# Shaping an antibody Fv against a VOC domain protein

A loop glutamate stands out at this site, met by both chains of the starting antibody Fv. It belongs to the target, a VOC domain-containing protein from the Terrabacteria group. Every structure and binding outcome here is computed, not measured.

Target sequence: MALRTKTHWIGVVLDAPDARDLARFYERLLGWTIYGDEANWVTLAPSKDAGYNLAFQTEPKYQRPVWPAEDGKPQMSMHLDLEVDDLEQAVEHAVQAGAEPAEFQPQQNVRVMLDPAGHPFCLYVDDPPTADK

Starting Fv: VH: EVQLVESGGGLVQPGGSLRLSCAASGFTINDYAMHWVRQAPGKGLEWVGAIWALVGYTNYADSVKGRFTISADTSKNTAYLQMNSLRAEDTAVYYCARVSEETGRYGYGYWGQGTLVTVSS VL: DIQMTQSPSSLSASVGDRVTITCRASQVISNYLAWYQQKPGKAPKLLIYAASTLQSGVPSRFSGSGSGTDFTLTISSLQPEDFATYYCQQSNKFPRTFGQGTKVEIK

Computed backbone of the complex, before any changes:
Amino acid sequence: MALRTKTHWIGVVLDAPDARDLARFYERLLGWTIYGDEANWVTLAPSKDAGYNLAFQTEPKYQRPVWPAEDGKPQMSMHLDLEVDDLEQAVEHAVQAGAEPAEFQPQQNVRVMLDPAGHPFCLYVDDPPTADK
Amino acid sequence: EVQLVESGGGLVQPGGSLRLSCAASGFTINDYAMHWVRQAPGKGLEWVGAIWALVGYTNYADSVKGRFTISADTSKNTAYLQMNSLRAEDTAVYYCARVSEETGRYGYGYWGQGTLVTVSS
Amino acid sequence: DIQMTQSPSSLSASVGDRVTITCRASQVISNYLAWYQQKPGKAPKLLIYAASTLQSGVPSRFSGSGSGTDFTLTISSLQPEDFATYYCQQSNKFPRTFGQGTKVEIK
Repeated sequence: MALRTKTHWIGVVLDAPDARDLARFYERLLGWTIYGDEANWVTLAPSKDAGYNLAFQTEPKYQRPVWPAEDGKPQMSMHLDLEVDDLEQAVEHAVQAGAEPAEFQPQQNVRVMLDPAGHPFCLYVDDPPTADK
Repeated sequence: EVQLVESGGGLVQPGGSLRLSCAASGFTINDYAMHWVRQAPGKGLEWVGAIWALVGYTNYADSVKGRFTISADTSKNTAYLQMNSLRAEDTAVYYCARVSEETGRYGYGYWGQGTLVTVSS
Repeated sequence: DIQMTQSPSSLSASVGDRVTITCRASQVISNYLAWYQQKPGKAPKLLIYAASTLQSGVPSRFSGSGSGTDFTLTISSLQPEDFATYYCQQSNKFPRTFGQGTKVEIK
């Protein structure tokens, strides 16, 4: 028996040192709309009835993830995968929004980026994978 | 073993051009950002710029933007710093650098030995 | 640009002394702070990254502390080989910026 949900709504919550600052970055990056805006909690979605959102939560003990993973350091655990039409243009847009490319880039059709809070996220193009699923 | 070796330094007149090389071994430069850092004689360290070869992205300090270009030749595993419109204040030892595997973007664990560029009449 | 200010510019100390060098950032940089040692004619050597993490192969007499804007490098018992100039460096934003350096001389 599956979990019953009223609207099939799903949200992903990112911790940050400042919820509003990180939410403004993703607003610039994605062009989505802020629908909830409190000092320590902000929500962002493409529309009011999208059925999904991103949320940003101020965490006073926030530690930036270390990627690639290193023993005894905070791991990313989860990350956003964003499909784009053109990797070069997408990287330029992400940098203009406030991201930085990660120092290490292991995959041809993926660009690993760091958001202003240090979360790794990936920009990718929809090509048939060679070995990676 | 990761090694970085700079070359191409020398004496050049103001307004001249020079190309520096950073030959890498022990890793593929396509996998890591390659940074240039300079140090004027008797002075501190100044970040010049970097290239993410796989990404096709470069970034530069304002002091060199428009005059310096960083490029890479992955078939030679070498990064380049093309310096144009050189000025006396560009006189420095030029290092290439990369983060170590355990440091991420927190610090440069690998450095070359440096190559001296002197811009003088 | 984030300015990094080191203090003192130079110091003299005896073997065995505890040495403290400070670094202040002009804006918050979290723990994106590294410390380097540089000897004359040599490239910088990474000592500390992430403000307080010791690089592999660096003696345990070196330690780093601080977060935000104020950071400290400590040498708990100065050795003759610690004669060098020390630099802090932030990696929170581009351009990456360095402190002006602190020269440590052994008496």

H: and L: mark the binder's heavy and light chains, each numbered sequentially, and unprefixed residues are the target's. The glutamate, E103, hydrogen-bonds to H:H35 and forms a salt bridge with L:R96. Each variant is compared with the current lead, initially the starting Fv.

## H:D31N + H:Y57V + H:V99Y + L:N92Y

What follows from removing a charge and redistributing aromatic rings?

Prediction: The variant ranks far lower, with no reliable pose. In the current lead, H:Y57 rests against V95 and P101, H:V99 against E103, and L:N92 hydrogen-bonds to R64. Valine may leave a gap and the tyrosines may crowd their neighbors, but the effects cannot be separated.

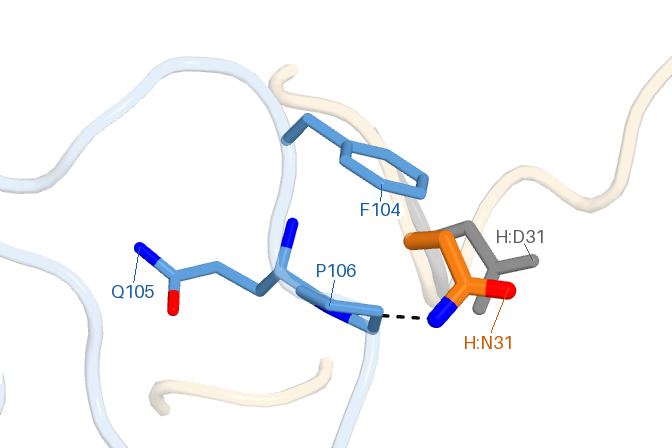
H:D31N beside F104, Q105 and P106, with the old side chain gray, the new one orange and target residues blue. The close-ups each come from a single predicted structure, whose polar contacts are dashed; only those that persist from model to model count as bonds in the text.

## H:D31S + H:M34I + H:R105W + L:Y32V

How does a less charged Fv fare?

Prediction: It is a better predicted binder and becomes the current lead. In CDR-H3, H:R105 formed a salt bridge with E100 but sat near the positive R64. Tryptophan gives up that bridge and lies against R64, plausibly relieving repulsion. H:S31 and L:V32 preserve their predecessors' contacts, and H:I34 has no steady one.

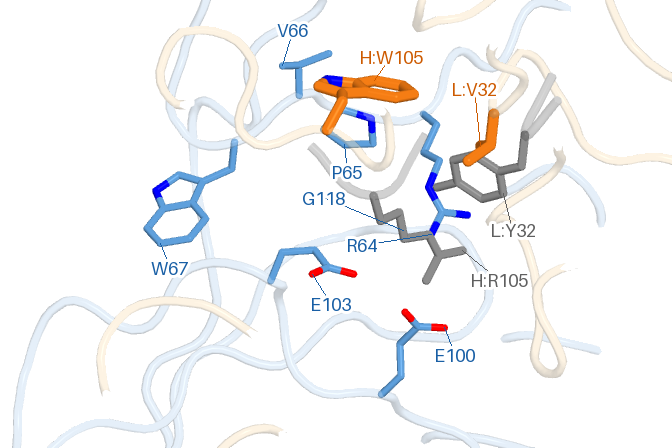
H:R105W and L:Y32V near R64, W67, E100 and E103.

## H:Y32F + H:V55K + H:V99R + L:N92H

What happens when two valines become basic?

Prediction: The effect is strongly negative, and no dependable pose emerges. H:V55 in CDR-H2 had nestled among V91, P101, Q105 and R111, where lysine would bring charge to nonpolar surface and an arginine. H:R99 could complement E103 but may be too long.

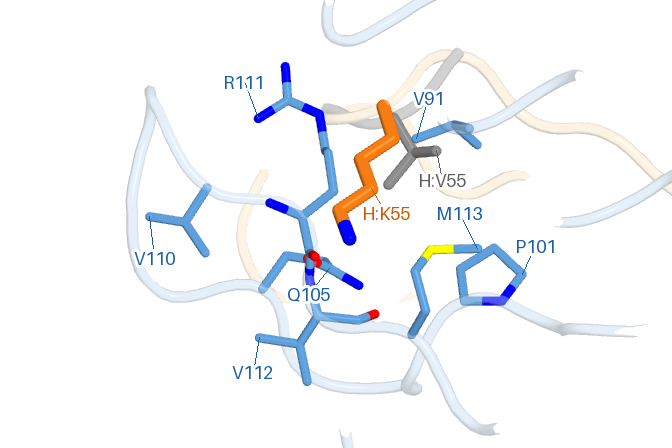
H:V55K overlaid on the earlier pose near V91, P101 and R111.

## H:A33Q + H:L54F

What do larger side chains do in CDR-H1 and CDR-H2?

Prediction: They are predicted to destabilize the complex greatly, leaving its geometry uncertain. The backbones of H:A33 and H:L54 had hydrogen-bonded to E103 and R111, respectively. Such close approaches may leave little room for bulk.

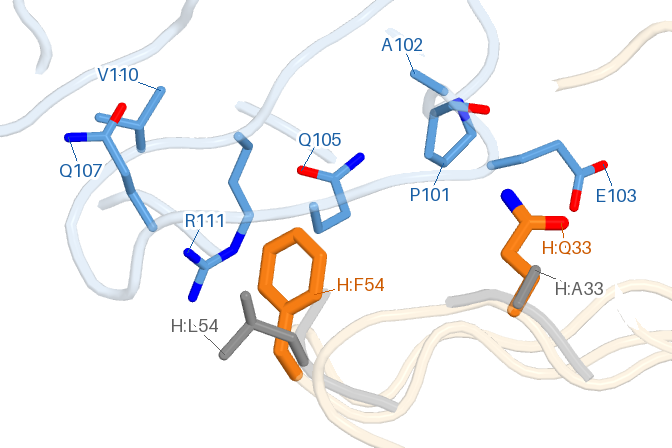
H:L54F and H:A33Q overlaid on the earlier pose near E103, Q105 and R111.

## H:S31Y + H:Y108W + L:Y49H + L:F94L

How does reshuffling aromatics across both chains play out?

Prediction: The variant ranks higher and takes over as the current lead. H:Y31 retains the F104 contact and backbone bond to Q105 while reaching P106. Aromatic rings pair well with proline, so this may contribute. H:W108 only grazes E103, while L:H49 and L:L94 maintain contact with E70 and E100, respectively.

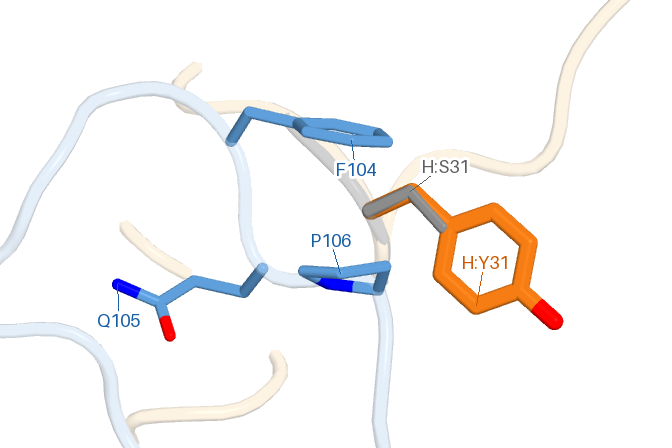
H:S31Y beside F104, Q105 and P106.

## L:T53Q + L:S91A

What comes of replacing two light-chain hydroxyls?

Prediction: The effect is positive, and both mutations join the current lead. L:Q53 loses threonine's hydrogen bond to K73, and L:A91 merely brushes R64, so local contacts explain little. Elsewhere, E70 trades its bond with L:H49 for backbone bonds involving H:T103 and H:G104, and H:W105 bonds to the P68 backbone. The benefit may come indirectly, through a better-seated CDR-H3.

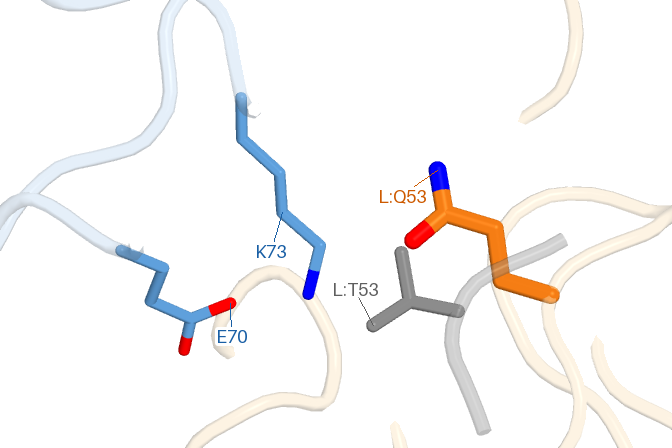
L:T53Q near E70 and K73.

## H:A33P + H:L54Y + H:Y57D + H:G104D

What is the effect of a proline, a tyrosine and two aspartates?

Prediction: This is a much poorer predicted binder, with no trustworthy pose. Proline lacks alanine's backbone NH. H:D57 would put charge against nonpolar V95 and P101, and H:D104 would put it near the like-charged E70. Any of these could contribute.

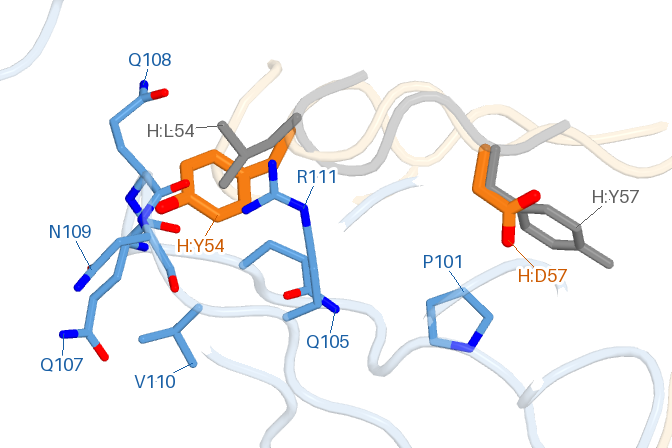
H:L54Y and H:Y57D overlaid on the earlier pose near P101, Q108 and R111.

## H:V55I + H:G104P + L:H49Y + L:A91V

How do four more hydrophobic residues compare?

Prediction: They rank far lower. H:I55 loses valine's contact with V91. H:P104 touches E103 but drops the backbone bond to E70, as does its neighbor H:T103, suggesting that proline disturbs the loop. L:Y49 loses the hydrogen bond histidine now makes to K73, and L:V91 has no steady contact.

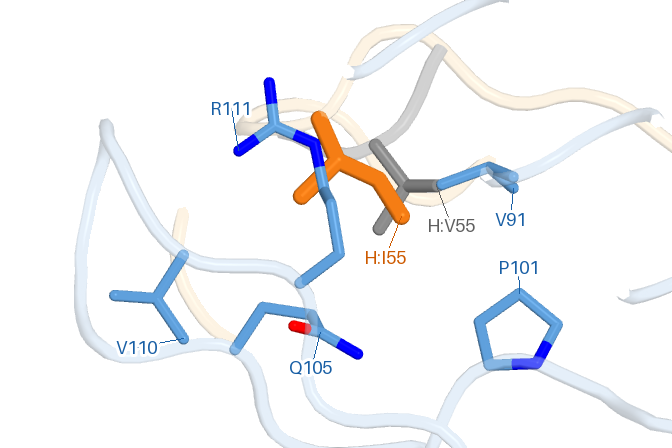
H:V55I among V91, P101, Q105 and R111.

## H:H35R + H:W52L + H:T103R + H:W105Y

What if arginines come in and two tryptophans go?

Prediction: The set is predicted to destabilize the complex severely, and its pose is unresolved. H:W52 had covered P101 and bonded to the A102 backbone, which leucine's side chain cannot do. H:W105 had spanned W67, P68, E70 and F104. Arginine suits E103 in charge but may not fit in place of H:H35.

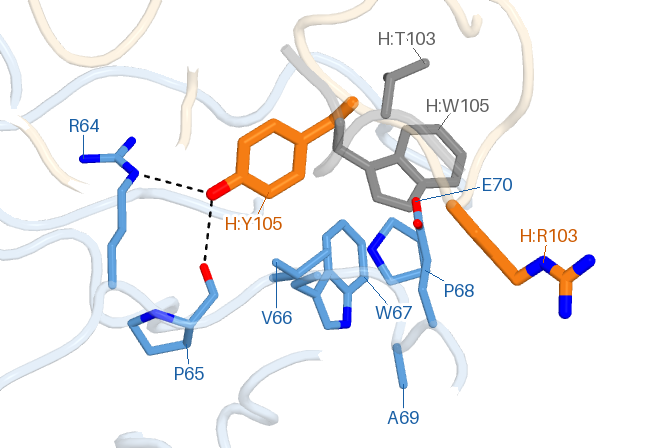
H:W105Y and H:T103R near W67, P68 and E70.

## H:Y31S + H:W52F + H:W105R + L:N92L

How do two reversions combine with two nonpolar substitutions?

Prediction: The effect is strongly negative. H:S31 no longer reaches P106, H:F52 loses the bond to A102, and L:L92 loses the bond to R64. H:R105 bonds to the P65 backbone and touches E103 and L114, abandoning tryptophan's patch. These hydrogen bonds and broad ring contacts probably matter collectively.

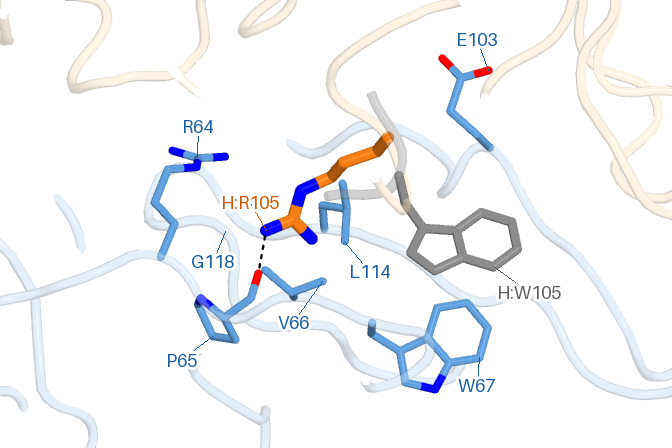
H:W105R near R64, P65, W67 and E103.

## H:H35S + H:E102H

What happens when one histidine leaves and another arrives?

Prediction: The variant is a far poorer predicted binder and cannot be placed reliably. Replacing H:E102 removes a like charge near E70, which might seem helpful. However, serine may be too short to reproduce the bond from H:H35 to E103. Neither mutation is tested alone.

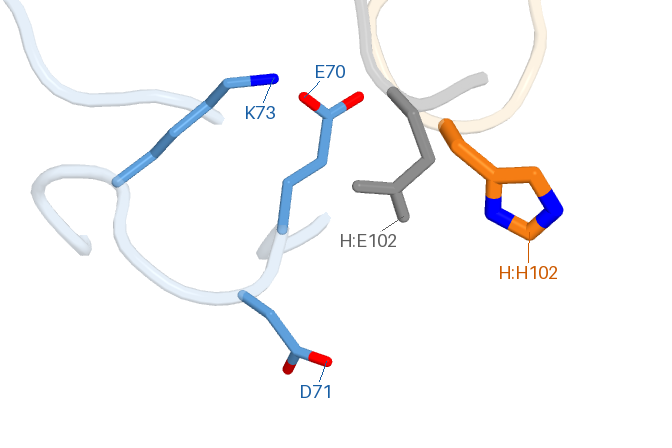
H:E102H overlaid on the earlier pose near E70, D71 and K73.

## H:V55E + H:G104V

How does the Fv respond to an added acid and a branched side chain?

Prediction: It ranks much lower. H:E55 gains a salt bridge with R111 but loses V91, P101 and Q105, and the H:L54 backbone bond to R111 disappears. H:V104 touches P68 and F104 instead of bonding to E70. The new contacts apparently cannot repay those losses.

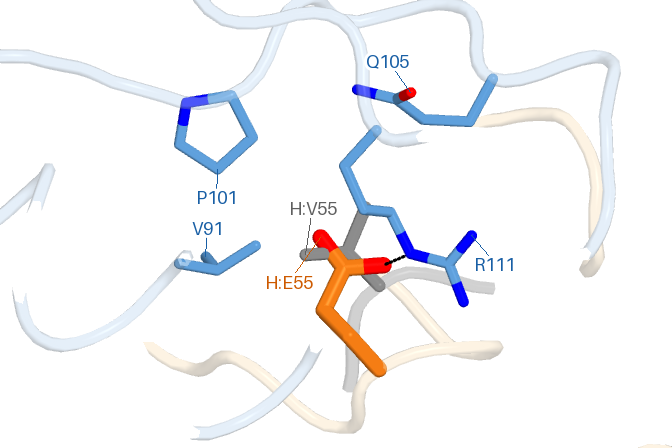
H:V55E near V91, P101, Q105 and R111.

## H:A33P + H:E101M

What does proline do alongside a methionine in CDR-H3?

Prediction: The pair is predicted to destabilize the complex markedly. H:P33 still touches E103 but loses the backbone hydrogen bond, a likely cause. H:M101, like the glutamate before it, only skims E70, although the bonds from H:T103 to E70 and H:W105 to P68 also vanish.

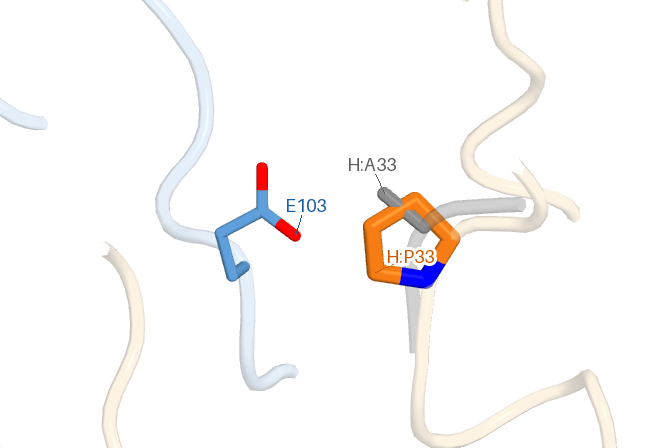
H:A33P beside E103.

## H:Y31R + H:Y32D + H:L54E + L:L94N

What follows when rings and leucines turn polar?

Prediction: The variant ranks far lower, without a credible pose. Both tyrosines had covered F104, while H:L54 lay along Q105 and Q108. Charged replacements probably cover these surfaces poorly and are costly to bury.

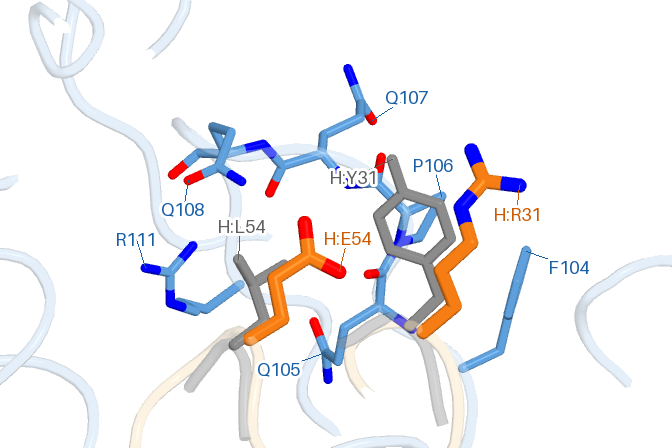
H:Y31R and H:L54E overlaid on the earlier pose near F104, P106 and R111.

## H:E102D + L:L94F

What do a shorter acid and a restored phenylalanine change?

Prediction: The effect is about neutral, so the current lead stays. H:D102 keeps the backbone bond to E70 and adds one to K73, but the like charges remain close. L:F94 meets E100 as leucine did, while L:V32 loses R64.

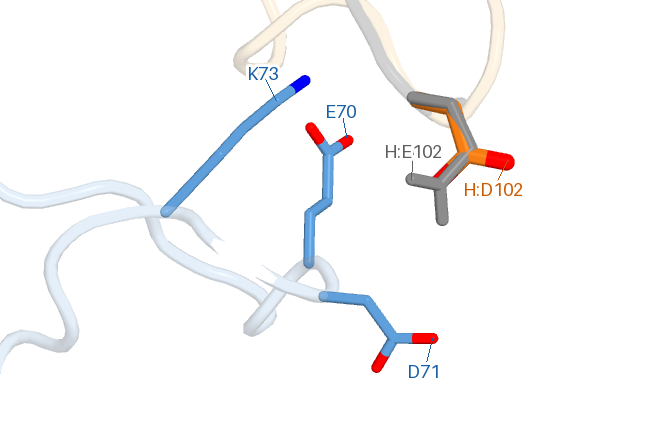
H:E102D near E70, D71 and K73.

## The resulting design

The best design is the one completed by L:T53Q + L:S91A. It ranks far higher than the start, with a confidently modelled interface, and carries H:D31Y + H:M34I + H:R105W + H:Y108W + L:Y32V + L:Y49H + L:T53Q + L:S91A + L:F94L.

Final Fv: VH: EVQLVESGGGLVQPGGSLRLSCAASGFTINYYAIHWVRQAPGKGLEWVGAIWALVGYTNYADSVKGRFTISADTSKNTAYLQMNSLRAEDTAVYYCARVSEETGWYGWGYWGQGTLVTVSS VL: DIQMTQSPSSLSASVGDRVTITCRASQVISNVLAWYQQKPGKAPKLLIHAASQLQSGVPSRFSGSGSGTDFTLTISSLQPEDFATYYCQQANKLPRTFGQGTKVEIK

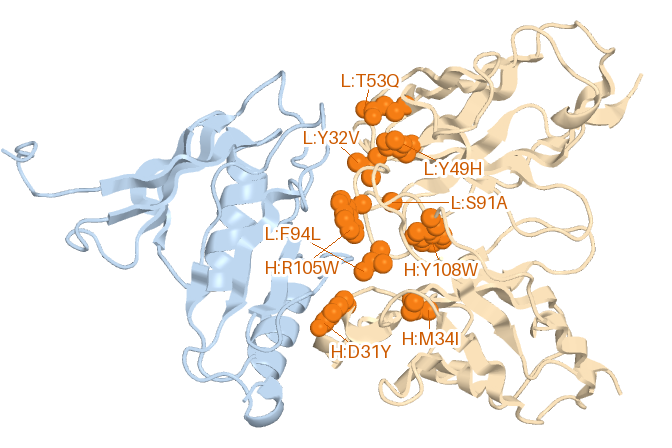
The final complex, with the target pale blue, the binder pale orange and side chains that differ from the start as orange spheres.

## What this target wants

Because mutations come in groups, these preferences are inferences. Around E103, the predictions favor small H:A33 with its backbone NH, compact H:V99, hydrogen-bonding H:H35 and positive L:R96. They favor aromatic cover from H:Y31 and H:Y32 over F104, and from H:W52 and H:Y57 over P101, with aliphatic H:L54 and H:V55 near R111.

In CDR-H3, they favor H:W105 against W67 and P68, with H:G104 leaving the backbone free to meet E70. Polar L:H49 and L:N92 suit K73 and R64, while L:L94 and H:E102 appear to tolerate conservative replacement.

The predictions disfavor proline in place of H:A33 or H:G104, extra bulk at close approaches, and charges replacing nonpolar contacts, even when a salt bridge results.